Scientist: A histidine stands out on a helix of our target, an IS110-like transposase N-terminal domain-containing protein from Actinomycetes.

The target sequence is: MIYRGCLHVPRMIVGVNTHKDEHVAVVVDKLGVRIGQRNLPTTNTGYVGLEHWASSLGEIDAFGVEGTGSYGAGLARFLRSQGHKVIEVNRPDRSARRRLGKSDAL

The starting nanobody is: EVQLQASGGGLVQPGGSLRLSCAASGITSGILKMSWYRQAPGKQREVVATIYNFGLPGYQDSVEGRFTISRDMAKNTVYLQMNSLKPEDTAVYFCNARVRLREAEDYWGQGTQVTVSS

How do they meet?

Colleague: Every structure and every effect on binding here comes from computation, not experiment. Numbering is sequential along each chain, with no antibody scheme.

That histidine, target H52, hydrogen-bonds to binder T50 and the backbone of binder G58. Also in CDR2, binder Y52, F54 and L56 gather around target V48. In CDR1, L32 rests on target Q82 and K33 forms a salt bridge with target E51. In CDR3, R98 and R100 hydrogen-bond to the target backbone at Q82 and R80, respectively. Framework contacts include a salt bridge from binder D61 to target R38.

Scientist: Would a design with the binder swaps T50→S, Y52→Q and L56→P outcompete the starting nanobody?

Colleague: No, it is predicted to lose by a wide margin, so the start remains the running best. The swaps alter a hydrogen-bond partner of target H52, a ring lying against target V48, E51 and Q82, and a leucine covering target N44 and V48. No reliable pose emerges, and the blame cannot be divided.

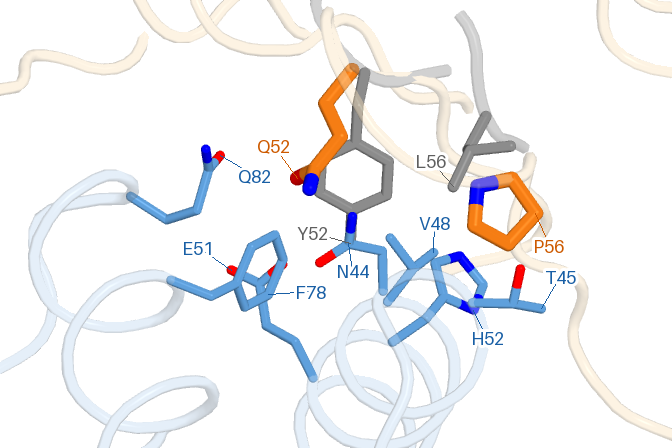
Binder Y52→Q and L56→P, laid onto the earlier pose near target N44, V48, E51 and Q82, with old side chains gray, new ones orange and target residues blue. Here and below, any dashes link polar atoms that lie close in one sampled model; a bond that most other predictions lack is treated as absent in the text.

Scientist: How does a design with L32→M, G58→H and Y59→I compare with the running best?

Colleague: It falls short in predicted affinity. Originally, binder L32 meets target Q82, while the G58 backbone bonds to target H52 and Y59 just grazes it. A bulky histidine might crowd the glycine's spot, but the new pose is uncertain and any of these swaps could be responsible.

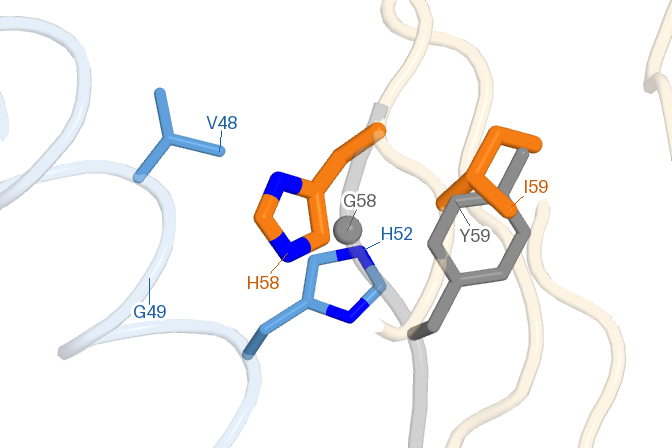
Binder G58→H and Y59→I beside target V48, G49 and H52.

Scientist: Do L32→S, Y52→Q and R98→Q together improve or spoil binding?

Colleague: They are predicted to spoil it badly. All three original residues contact target Q82, the leucine and tyrosine by packing and the arginine by bonding to its backbone. Shorter or more polar replacements may loosen that hold, though there is no dependable pose to check.

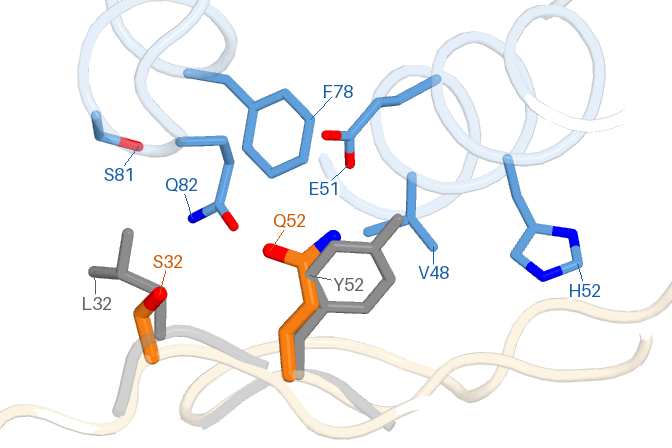
Binder Y52→Q and L32→S, laid onto the earlier pose near target V48, E51, S81 and Q82.

Scientist: Would Y52→S alone outcompete the running best?

Colleague: No, it is expected to lose heavily. The binder's tyrosine offers a broad ring to target V48, E51 and Q82, plus a hydrogen bond to E51. Serine keeps a hydroxyl but presumably lacks the reach and surface for either job. Its own contacts are unresolved.

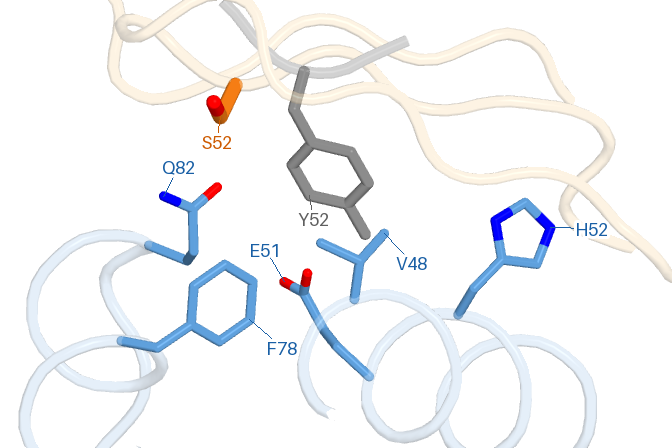
Binder Y52→S among target V48, E51, H52, F78 and Q82.

Scientist: How does L32→G compare in affinity?

Colleague: It falls short of the running best in the prediction. Glycine removes the side chain that rests on target Q82 and may also make CDR1 more flexible. Without a trustworthy pose, those explanations cannot be separated.

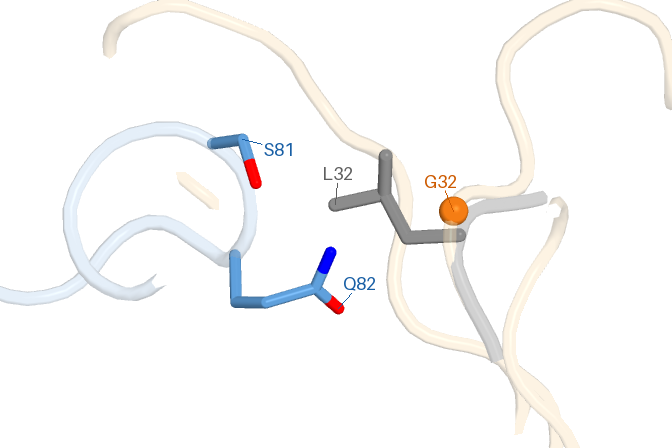
Binder L32→G beside target S81 and Q82.

Scientist: Does R98→Y tend to help or harm binding?

Colleague: It greatly harms predicted binding. Arginine is a long, flexible hydrogen-bond donor, well suited to reaching the backbone of target Q82. A rigid tyrosine probably cannot reproduce that geometry, although this design cannot be placed with confidence.

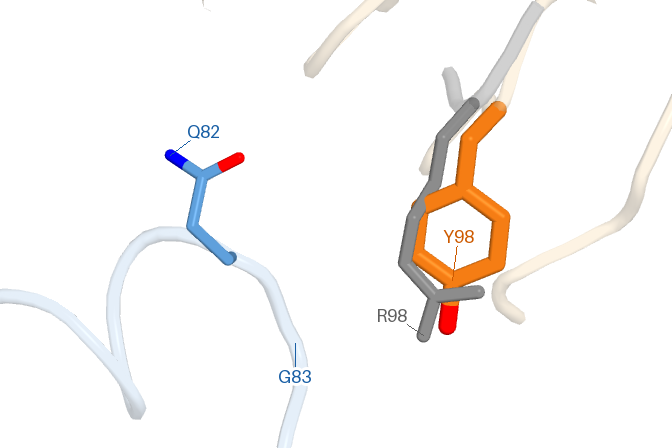
Binder R98→Y beside target Q82 and G83.

Scientist: Would Y52→I beat the running best?

Colleague: No, it is predicted to bind far more weakly, and its pose is unsettled. Isoleucine is hydrophobic, but its side chain cannot hydrogen-bond to target E51, and its branched shape is unlike the flat ring against target V48 and Q82. Greasiness alone seems insufficient.

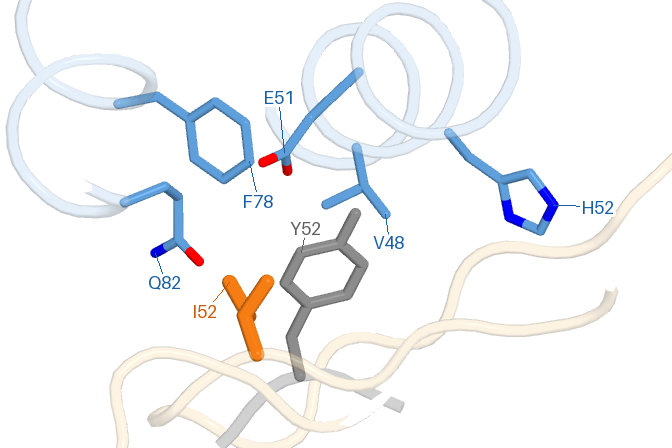
Binder Y52→I among target V48, E51, H52, F78 and Q82.

Scientist: How does D106→Y, in CDR3, measure up?

Colleague: Its computed affinity falls short, so the starting nanobody is still the running best. Binder D106 has no lasting target contact, and the tyrosine design has no reliable pose. The contacts do not explain this loss.

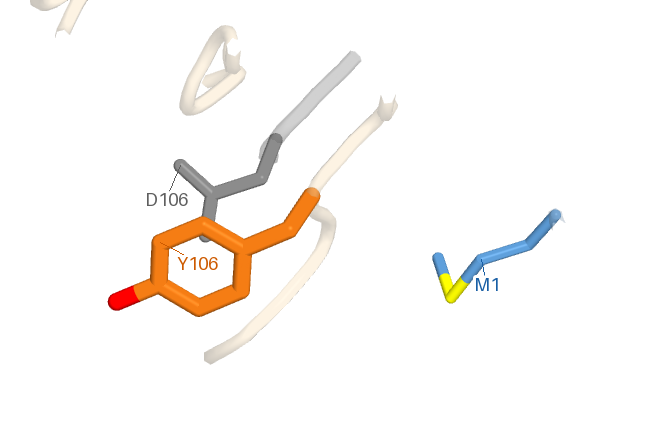
Binder D106→Y with target M1.

Scientist: Does F54→N improve or spoil binding?

Colleague: It improves predicted binding, and this design becomes the running best. Phenylalanine lies against target V48 and F78, whereas asparagine only brushes V48. Meanwhile, binder Y52 gains a hydrogen bond to the backbone of target H52. Removing a bulky neighbour may let the tyrosine seat better, outweighing the lost packing.

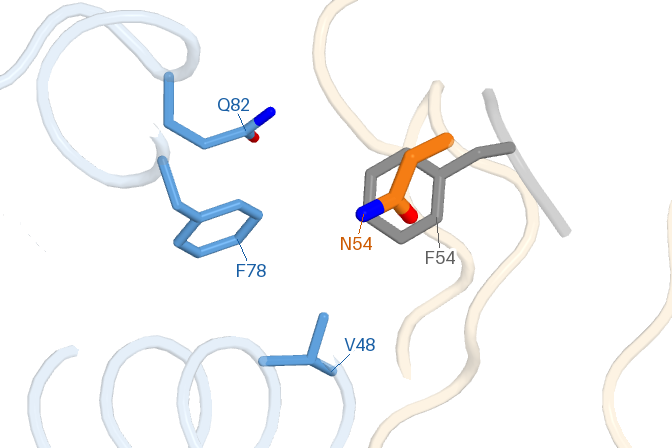
Binder F54→N near target V48, F78 and Q82.

Scientist: Would adding G30→S, E103→G and A104→V outcompete that design?

Colleague: Yes, it is predicted to, and all three swaps carry forward. Binder positions 30 and 103 have no persistent target contact before or after. At 104, valine reaches target G83, where alanine makes no steady contact. Glycine leaves its backbone accessible, so a larger side chain could usefully cover it, but no swap here can take sole credit.

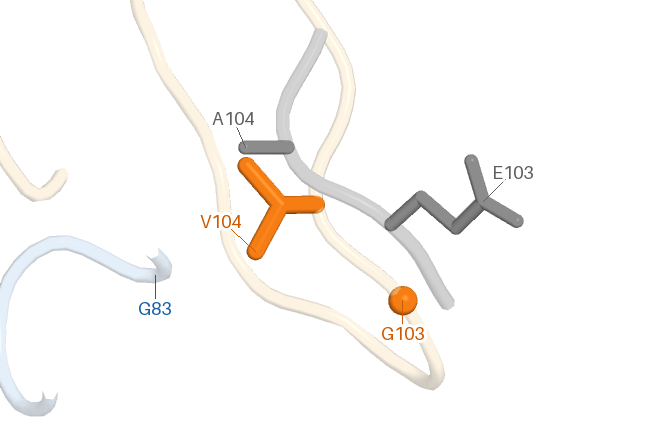
Binder A104→V and E103→G with target G83.

Scientist: How does G58→A compare with the running best?

Colleague: It outperforms it in predicted affinity and is kept. By this stage, binder G58 only skims target V48 and H52. Alanine sits against both, and binder Y52 gains a hydrogen bond to the backbone of target V48. The added methyl group plausibly fills a small gap between successive turns of the helix.

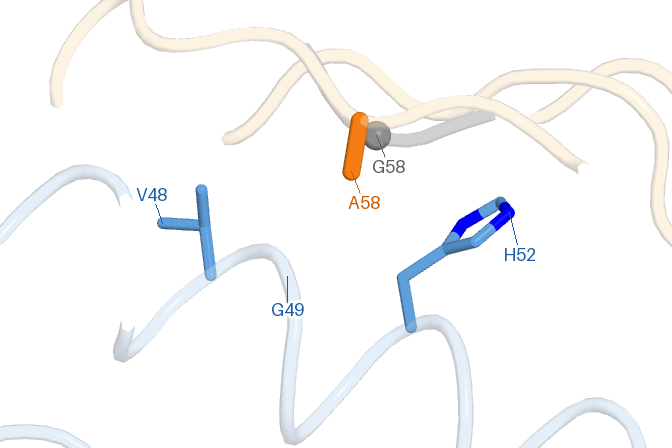
Binder G58→A beside target V48, G49 and H52.

Scientist: Does K33→R tend to strengthen or weaken binding?

Colleague: It seems to do neither in the prediction, so lysine stays. Both side chains form the salt bridge with target E51, suggesting that either positive group serves. Binder R98 also recovers its bond to the backbone of target Q82, which the running best lacks, without evident net benefit.

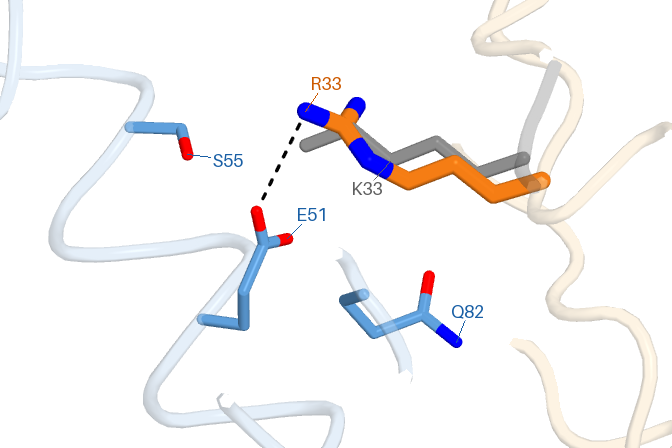
Binder K33→R near target E51, S55 and Q82.

Scientist: Would P57→W outcompete the running best?

Colleague: No, it is expected to lose. Tryptophan, like proline, only grazes target V48, so its bulk adds little packing. Binder R98 and R100 gain bonds to the target backbone at Q82 and S81, which leaves the loss unexplained by contacts. Proline may be helping to shape CDR2.

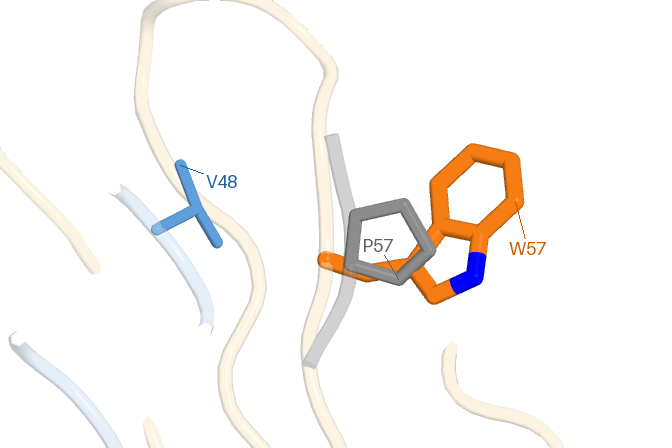
Binder P57→W beside target V48.

Scientist: How does L56→P compare?

Colleague: Its modelled affinity falls short of the running best. Leucine covers target N44 and V48, while proline keeps only V48. Binder N54 gains packing against target F78 and hydrogen bonds to target S81 and Q82, but these apparently cannot offset proline's shorter reach or its constraint on the backbone.

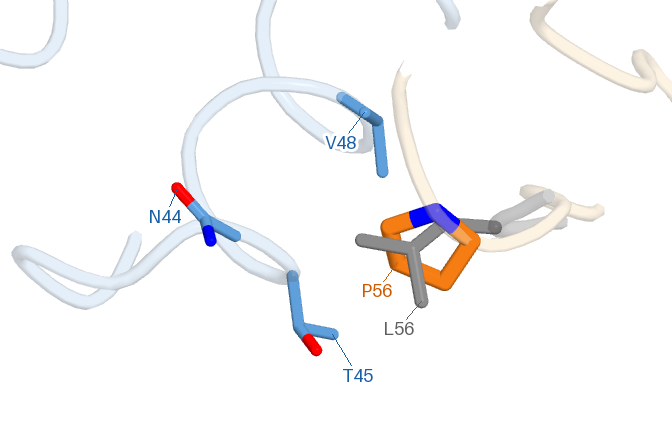
Binder L56→P near target N44, T45 and V48.

Scientist: In the current running best, does Y52→I improve or spoil binding?

Colleague: It again spoils predicted binding severely. Here the tyrosine nestles against target V48, E51, F78 and Q82, and hydrogen-bonds to E51 and the target backbone at V48 and H52. Isoleucine retains only the hydrophobic contacts with V48 and F78. Binder R98 regains its bond to the backbone of target Q82, but that seems a poor exchange for the tyrosine's network.

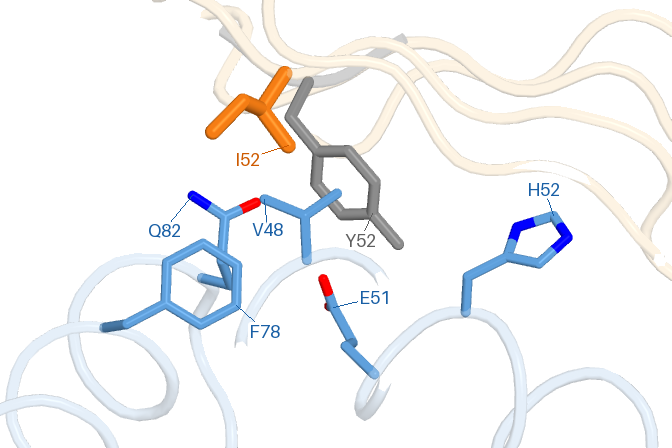
Binder Y52→I with target V48, E51, H52, F78 and Q82.

Scientist: Would Y52→F, N54→D and R98→Q together beat the running best?

Colleague: No, they are predicted to fall far behind, with no credible pose. Beforehand, binder N54 only brushes target V48 and F78, and binder R98 only brushes target Q82 and H84. Phenylalanine lacks the tyrosine's hydrogen-bonding hydroxyl, making it a natural suspect. However, the other swaps both change charge, so the hydroxyl's role is not isolated.

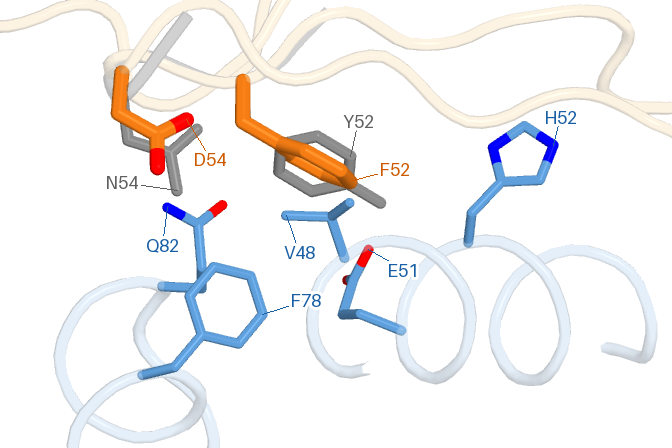
Binder Y52→F and N54→D, laid onto the earlier pose near target V48, E51, F78 and Q82.

Scientist: How does a design with S30→G, N53→S and P57→A compare?

Colleague: It falls short in predicted affinity and is not kept. Binder position 30 still has no steady contact, and alanine at 57 grazes target V48 as proline does. Binder N53 hydrogen-bonds to target Q82, which the shorter serine hardly reaches. That lost bond may matter, though added loop flexibility could contribute too.

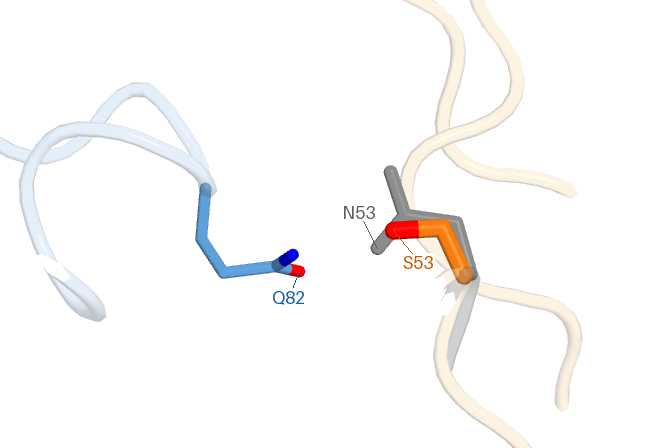
Binder N53→S beside target Q82.

Scientist: Which design is best overall?

Colleague: The one carrying G30→S, F54→N, G58→A, E103→G and A104→V. It is predicted to bind far better than the start, and its interface is modelled with confidence.

Its sequence is: EVQLQASGGGLVQPGGSLRLSCAASGITSSILKMSWYRQAPGKQREVVATIYNNGLPAYQDSVEGRFTISRDMAKNTVYLQMNSLKPEDTAVYFCNARVRLRGVEDYWGQGTQVTVSS

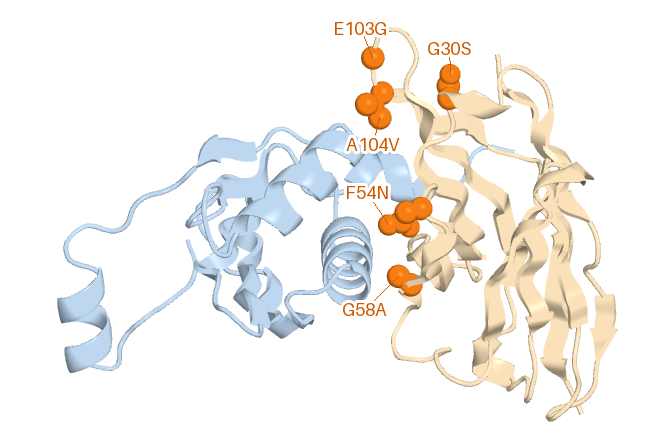
The whole final complex, with the target pale blue, the binder pale orange and side chains that differ from the start as orange spheres.

Scientist: What does this target want from a binder?

Colleague: Above all, the predictions favor tyrosine at binder position 52, combining ring packing with hydrogen bonds along the target helix bearing V48, E51 and H52. Around it, they favor asparagine over phenylalanine at 54, leucine at 56 to cover target N44 and V48, proline at 57, and a small alanine at 58 against target V48 and H52.

They also favor leucine at binder 32 against target Q82, and accept lysine or arginine at 33 opposite target E51. Binder T50 bonding to target H52, N53 bonding to target Q82 and V104 covering target G83 are supported only by combined swaps. The framework contacts from binder V47, Q60 and D61, and the bond from binder R100 to the backbone of target R80, belong to the modelled interface but are untested.

The predictions argue against replacing binder Y52 with a small or purely hydrophobic residue, stripping the side chain from 32, or putting proline at 56, tryptophan at 57 or tyrosine at 98 or 106. They favor a close fit around the central tyrosine, and extra contacts elsewhere do not reliably make up for disturbing it.